The target was a pentapeptide repeat-containing protein.

Target sequence: MANRDVRLALWSGTNFTGRRILFRRGGVAVRDLGAFRFDNVLSSFRLRNVVQSSQVTLVLFSRINFQGSFRVFRGSQNVANLGNFNFNNVTSSFILVGRNLTNLEIALIQSTGRPPRDILIIRQ

Starting antibody Fv, numbered sequentially along each chain: VH: QVQLVQSGAEVKKPGASVKVSCKAFGYTFTSFIIHWVRQAPGQGLEWVGWINPKRGNTNYAQKFQGRVTMTRDTSISTAYMELSRLRSDDTAVYYCARFDIGEYRMDIWGQGTMVTVSS VL: DIQMTQSPSSVSASVGDRVTIACRASESISKHLNWYQQRPGKAPQLLIYAASNLASGVPSRFSGSGSGTDFTLTINSLQPEDFATYYCQQMAVVPPTFGGGTKLEIK

A model of the two together, with the target as the first chain:
């Protein structure tokens, strides 16, 4: 399953520096990065689907519970500086899924507060 | 039996407002999004917006932003769509439709409410 | 917004015929496309979701195919109750736009 093939590394500094958090168990929804002491510090990331490179979506949200403004990253990629997306140090929640997550799905996730059913939800 | 039952036909003059109701039966009203879709006589379907009945939050098509208000009363399992500053080109059948969040489809539709705007 | 173009706008056919209706999206929508049937004077009803999955209770003579921008609804062996208007709808972005419809008439 594509969700089990996704990997995400988050850094608190640009250019993959500072504190690092790894998500290696596949797709995940994190409602509050404060639980990792990572609220409003995310500056760079490495995003992978290690089997099908294009089958991954990361959505970063500026508020907890998938609320606020957001940025969507599709396909395996490195982002060395979220400042290039006007999103440095603003992320409070995120969704990682091993498939395309449509902008309609994102709108409904924000409307309902319910992440996709096919991924792990971290509630703390 | 799962169904959506809408209010009856309305005739309005230009400049007035109309409020269409959509009552849900046979399911947990707050567990599904309600979409509103209209169809002018002899024309196709046009999405107006949605409401999440649990939270009351909405998303409107840009064309209707500022003229449409979608609300609900969860105590009577009823959604409402109000359209203001009516014009003759607002003449249409207005449908509500239940949207399954888990499967991303409009699976149950109301019977439609004809709104006629004429001078 | 994603424009959805249906063709033909109408088609005449006889009971027992095979009919194919096309829907084209102005940009890729992957498989995020639904088909609806609307009989005269009635509300639309869901026919197919996610391009190819039949909704509950829909006869197997209906099928959908396609991905990306080009989609097809096929009706094998038309029945009298199939004379209706058919709409596609994309579910990839807000607003979830509909095609213009294809009216299927008895010859």
């Amino acid at each position: 399953m594509a969700n089990r093939d996704v990997r995400l590394a988050l850094w608190s500094g640009t250019n993959f520096t500072g504190r690092r958090i790894l998500f290696r168990r596949g797709g995940v929804a994190v409602r509050d990065l404060g639980a990792f002491r990572f609220d409003n510090v995310l500056s760079s990331f490495r995003l992978r689907n290690v089997v099908q490179s294009s089958q991954v979506t990361l959505v970063l949200f500026s508020r907890i519970n998938f609320q606020g403004s957001f940025r969507v990253f599709r396909g395996s990629q490195n982002v060395a500086n979220l400042g290039n997306f006007n999103f440095n140090n603003v992320t409070s929640s995120f969704i990682l899924v091993g498939r395309n997550l449509t902008n309609l799905e994102i709108a409904l996730i924000q409307s309902t507060g319910r992440p996709p059913r096919d991924i792990l939800i971290i509630r703390q | 039996q799962v169904q959506l039952v809408q209010s009856g036909a309305e005739v309005k003059k230009p400049g007035a407002s109309v409020k269409v109701s959509c009552k849900a039966f046979g399911y947990t009203f707050t567990s599904f999004i309600i979409h509103w879709v209209r169809q002018a006589p002899g024309q196709g379907l046009e999405w107006v917006g949605w409401i999440n009945p649990k939270r009351g939050n909405t998303n409107y098509a840009q064309k209707f932003q500022g003229r449409v208000t979608m609300t609900r009363d969860t105590s009577i399992s009823t959604a409402y769509m109000e359209l203001s500053r009516l014009r003759s080109d607002d003449t249409a059948v207005y449908y509500c439709a239940r949207f399954d969040i888990g499967e991303y489809r409009m699976d149950i539709w109301g019977q439609g409410t004809m709104v006629t705007v004429s001078s | 917004d994603i424009q959805m173009t249906q063709s033909p706008s109408s088609v005449s056919a006889s009971v027992g015929d095979r009919v194919t209706i096309a829907c084209r999206a102005s940009e890729s929508i992957s498989k995020h496309l639904n088909w609806y049937q609307q009989r005269p004077g009635k509300a639309p009803q869901l026919l197919i979701y996610a391009a190819s999955n039949l909704a509950s209770g829909v006869p197997s003579r209906f099928s959908g195919s396609g991905s990306g921008t080009d989609f097809t609804l096929t009706i094998n062996s038309l029945q009298p109750e199939d004379f209706a208007t058919y709409y596609c709808q994309q579910m990839a972005v807000v607003p979830p736009t509909f095609g213009g419809g294809t009216k299927l008439e008895i010859k």

All structures and binding outcomes described here were computed, and no affinity measurement supports them.

The first mutant combined VH N52H in CDR-H2 with VL A92M in CDR-L3. VH N52 had hydrogen-bonded to the backbone of target S111, and the backbone of VL A92 to that of target N103 and L104. The pair was predicted to impair binding severely, so the starting Fv remained the working design. No reliable complex emerged. A histidine ring may have fitted poorly where the asparagine amide met the target, but this mutant alone could not separate the two effects.

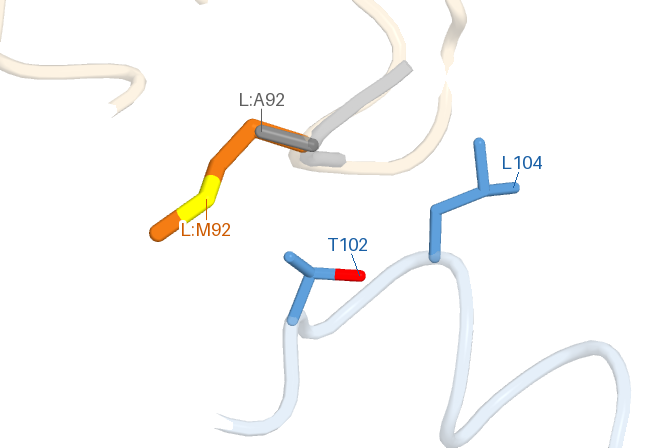
VL A92M beside target T102 and L104, with the old side chain in gray, the new one in orange and target residues in blue. The close-ups each come from a single predicted structure, whose polar contacts are dashed; the text goes by what most predictions agree on, which may be fewer bonds.

VH Y104P replaced a CDR-H3 tyrosine that lay against target E105 and L108. This mutant was expected to be a far weaker binder, and its placement on the target was uncertain. Proline probably removed a broad aromatic surface from the target helix, and may also have distorted the loop.

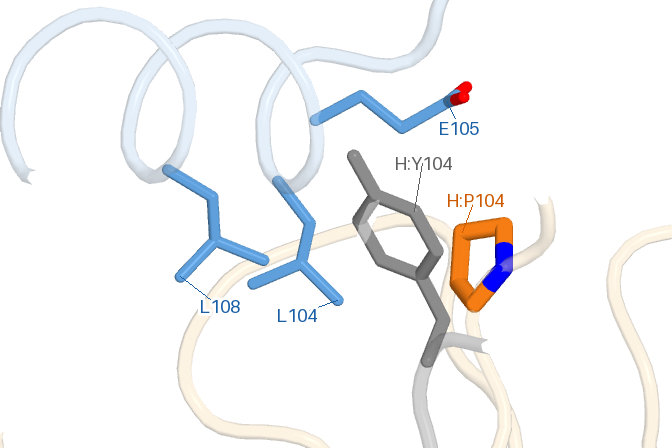
VH Y104P with target L104, E105 and L108.

Also in CDR-H3, VH F99R exchanged a phenylalanine that rested on target L108. The substitution was predicted to impair binding greatly, and no dependable bound structure was obtained. Placing a charge against a leucine, which cannot replace the water that the charge loses, was the likely cost.

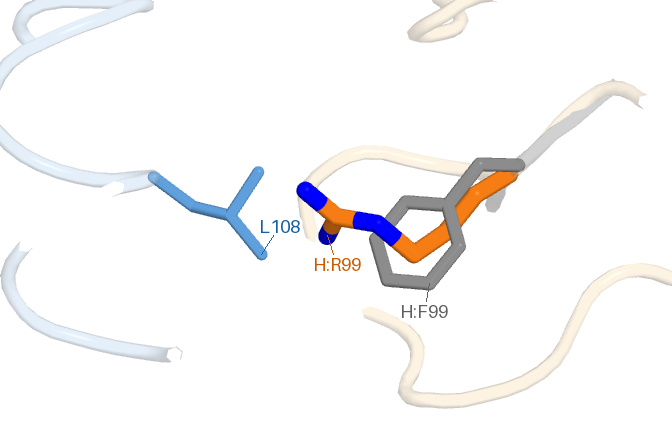
VH F99R overlaid on the working design's pose, near target L108.

VH G102E added a side chain at a CDR-H3 glycine that only grazed target R117. It was predicted to improve binding and entered the working design. The glutamate lay alongside R117 and formed a salt bridge with it, which plausibly helped by extending the interface to a charged loop residue beyond the helix.

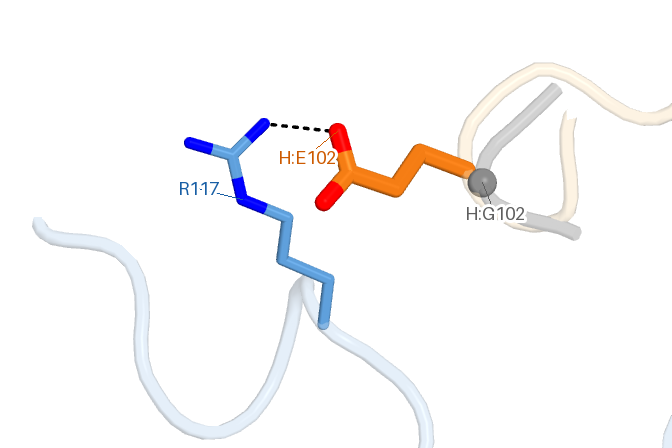
VH G102E with target R117.

VL A92M was then made alone, at an alanine whose backbone was hydrogen-bonded to that of target L104. Predicted binding was essentially unchanged, and the alanine was kept. Methionine reached target T102 and made backbone hydrogen bonds with N103 and L104. Target L104 also gained contact with VH W50 but lost it with VH Y104 and VL P96, so gains and losses may have cancelled. This tolerance pointed to VH N52H as the main liability in the first mutant, although that mutant had lacked VH G102E.

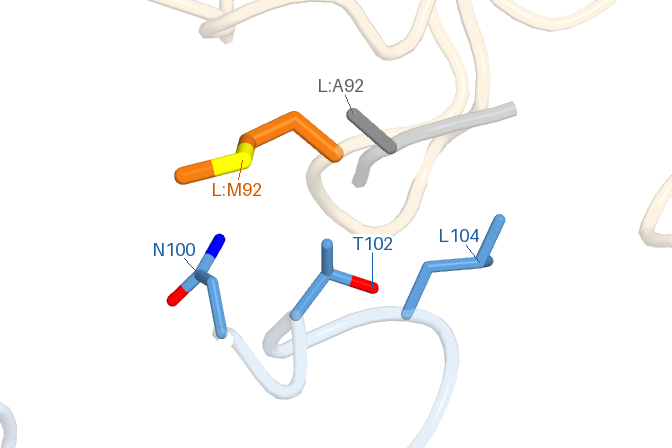
VL A92M with target N100, T102 and L104.

In CDR-H2, VH W50F shrank a tryptophan that covered target A107 and L108. A much weaker binder was expected, and the complex could not be modelled with confidence. Aromatic character alone seemed insufficient, perhaps because the larger indole was needed to span this stretch of helix.

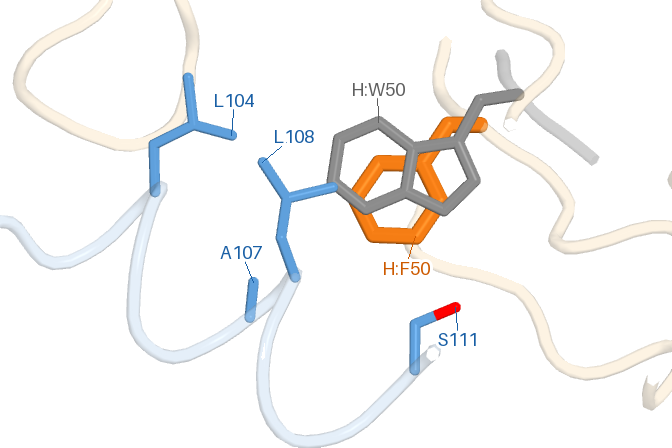
VH W50F with target L104, A107, L108 and S111.

VH F99D put aspartate in place of the phenylalanine contacting target L108. It was predicted to impair binding sharply and gave no trustworthy binding mode. With both a long positive and a short negative side chain disfavored, the simplest inference was that L108 needed a nonpolar partner here.

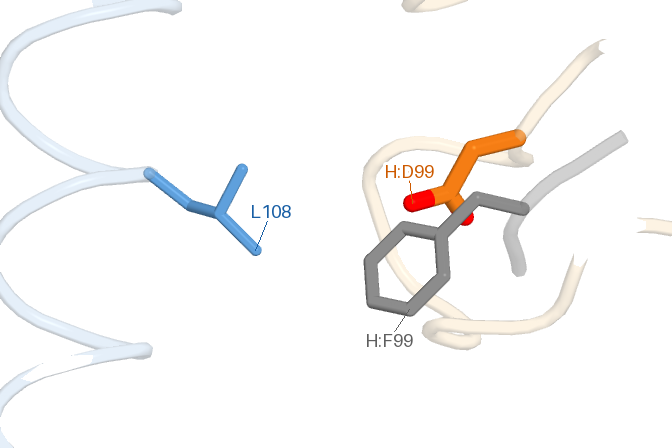
VH F99D with target L108.

VH I101T made a CDR-H3 isoleucine, then in contact with target T112, smaller and more polar. The mutant was expected to bind about as well as the working design and was not carried forward. Threonine merely brushed target L108 and R114, suggesting that the isoleucine's contact with T112 had contributed little.

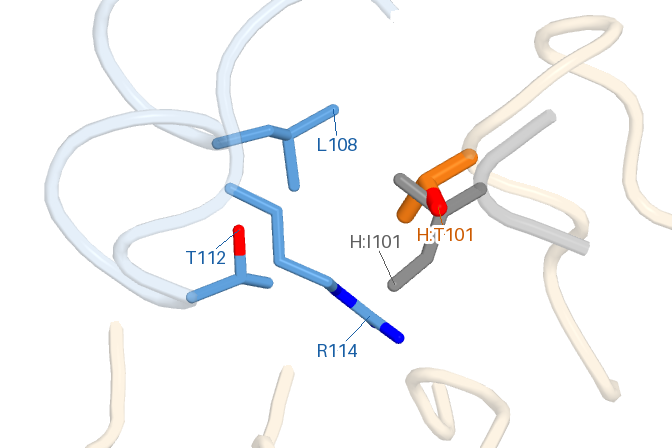
VH I101T with target L108, T112 and R114.

The next mutant paired VH R55D with VH F99S. The CDR-H2 arginine had hydrogen-bonded to the backbone of target S111 and T112 and leaned on T112, while the phenylalanine met target L108. Together they were predicted to impair binding heavily, leaving no reliable structure to inspect. Aspartate cannot donate hydrogen bonds to backbone carbonyls as arginine can, and serine offers a leucine little surface, so either change could have been responsible.

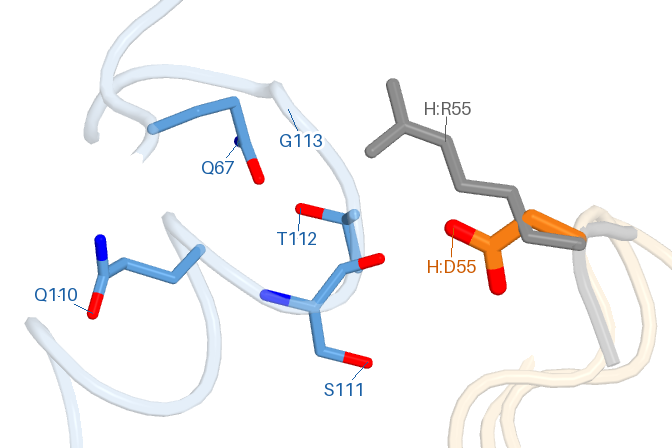
VH R55D overlaid on the working design's pose, near target Q67 and Q110 to G113.

VL A92L placed leucine at the alanine whose backbone bonded to target L104. The result was expected to be a far weaker binder, with no well-defined position on the target. Size alone was an unlikely explanation, since methionine had been tolerated. The branched leucine may have crowded a space that a slender, flexible chain could thread through.

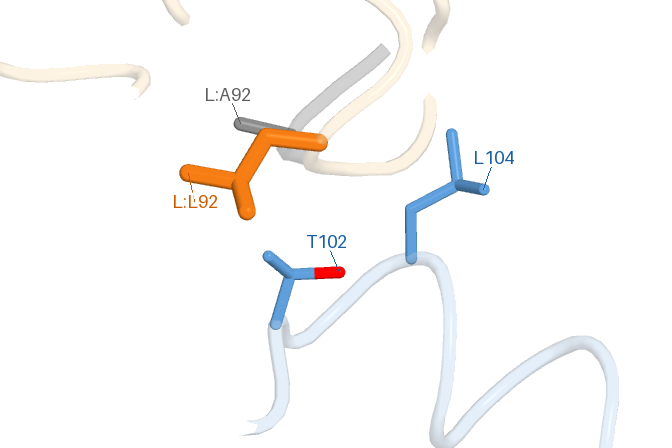
VL A92L overlaid on the working design's pose, near target T102 and L104.

VH I101T was next combined with VL V94A. The isoleucine had touched target T112, and the CDR-L3 valine had sat against target L104. This combination was predicted to impair binding greatly, and its bound geometry was unresolved. Because VH I101T alone had been neutral in the same background, trimming the valine's nonpolar surface was the likelier cause, although a joint effect remained possible.

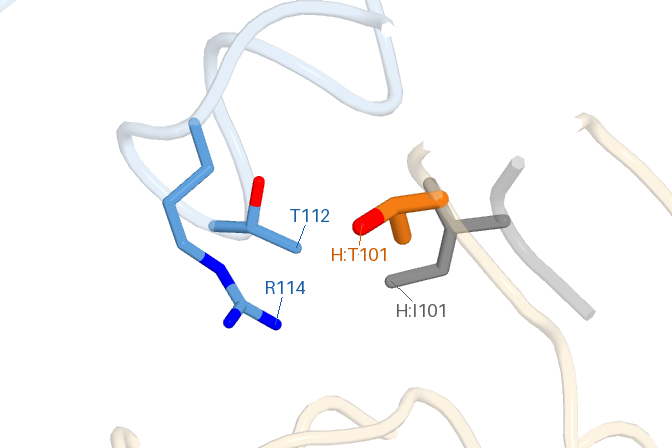
VH I101T with target T112 and R114.

VH I33Y and VH R55K were introduced together. The CDR-H1 isoleucine had made only glancing contact with target L108, S111 and T112, whereas the arginine bonded to the backbone of S111 and T112. The mutant was expected to be a much weaker binder and yielded no credible complex. Tyrosine may have been too bulky, or lysine unable to reproduce the arginine's hydrogen-bond geometry, but neither was tested alone.

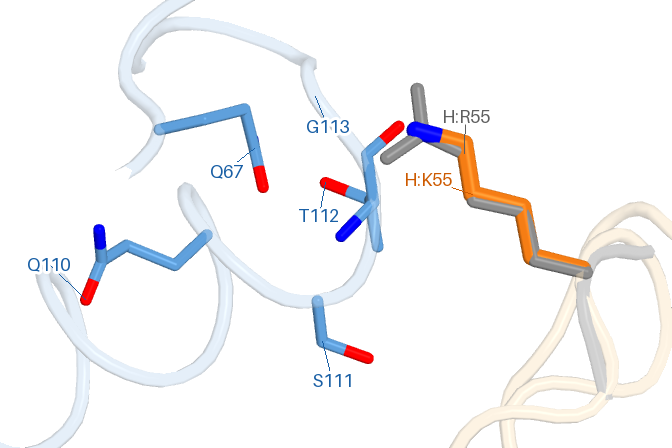
VH R55K overlaid on the working design's pose, near target Q67 and Q110 to G113.

In CDR-L3, VL V93D replaced a valine that scarcely reached target N103 and L104. It was predicted to improve binding greatly and joined VH G102E in the working design. The aspartate settled against N103 and hydrogen-bonded to it, and a carboxylate probably suited that polar amide better than valine had. Elsewhere, VH W50 gained contact with target L104, VH Y104 and VL P96 lost theirs, and VH Y104 gave up a hydrogen bond to target E105. The effect may therefore have included a shift in the wider fit.

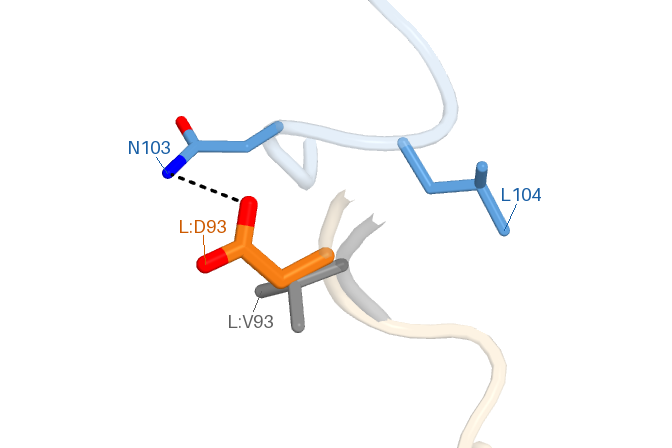
VL V93D with target N103 and L104.

VH I33H was paired with VL P96L. The isoleucine still only skimmed target L108, S111 and T112, and the CDR-L3 proline by then had no consistent target contact. This mutant was expected to be a stronger binder, and both substitutions were kept. Histidine hydrogen-bonded to target S111, while leucine nestled against target L104. VH W50 also gained contact with S111 and VH Y104 recovered its hydrogen bond to target E105, though VL V94 lost contact with L104. Each new side chain appeared to match its partner, polar with polar and nonpolar with nonpolar, but the benefit could not be assigned to either alone.

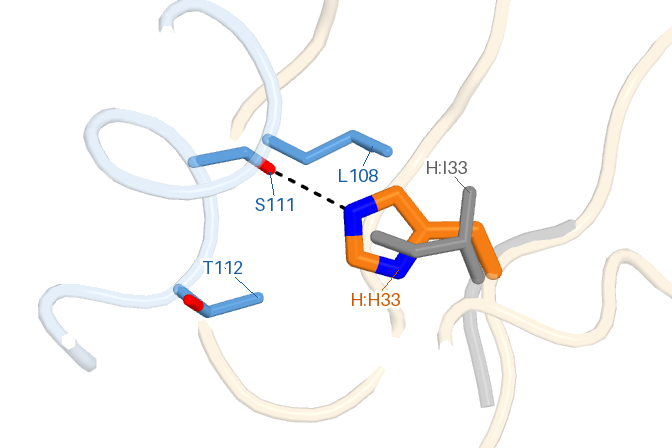
VH I33H with target L108, S111 and T112.

VH E102V with VL D93G replaced the glutamate salt-bridged to target R117 and the aspartate hydrogen-bonded to target N103. Predicted binding stayed about the same, and the working design was retained. Valine still lay against R117 without the salt bridge, and glycine made only faint contact with N103 and L104. VL V94 returned to target L104, while VH Y104 lost its hydrogen bond to target E105. Given the earlier gains at these positions, the contacts did not readily explain the result.

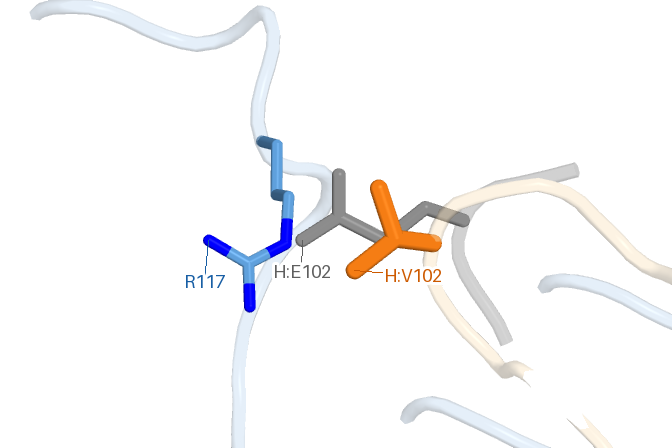
VH E102V with target R117.

The best design overall carried VH I33H, VH G102E, VL V93D and VL P96L. It was expected to be a far stronger binder than the starting Fv, and its interface was modelled with confidence.

Final sequence: VH: QVQLVQSGAEVKKPGASVKVSCKAFGYTFTSFHIHWVRQAPGQGLEWVGWINPKRGNTNYAQKFQGRVTMTRDTSISTAYMELSRLRSDDTAVYYCARFDIEEYRMDIWGQGTMVTVSS VL: DIQMTQSPSSVSASVGDRVTIACRASESISKHLNWYQQRPGKAPQLLIYAASNLASGVPSRFSGSGSGTDFTLTINSLQPEDFATYYCQQMADVPLTFGGGTKLEIK

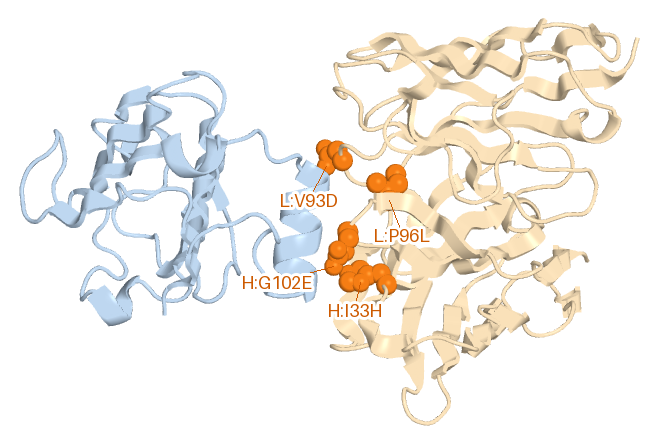
The whole final complex, with the target in pale blue, the binder in pale orange and side chains that differ from the start as orange spheres.

Overall, the predictions favored a binder that covered the nonpolar face of the target helix, at L104, A107 and L108, with large aromatic side chains: VH W50, VH F99 and VH Y104. Aliphatic CDR-L3 residues completed the cover of target L104, with VL M91 joined by VL V94 in earlier designs and by VL L96 in the best.

Around that core, the favored designs supplied hydrogen bonds at both ends of the helix. VH H33, VH N52, VH R55 and VH N57 converged on target S111 and the neighboring backbone, while VL D93 and the backbone of VL A92 engaged the end at target N103. Glutamate at VH 102, facing target R117, was preferred to glycine, and aspartate at VL 93 to valine. Neither charge appeared essential, since valine at VH 102 with glycine at VL 93 served about equally well. Threonine at VH 101 and methionine at VL 92 were also tolerated.

The predictions argued against a charge at VH 99, a smaller ring at VH 50, proline at VH 104 and leucine at VL 92. On the less certain evidence of paired substitutions, they also favored keeping VH N52, VH R55 and VL V94, and avoiding tyrosine at VH 33.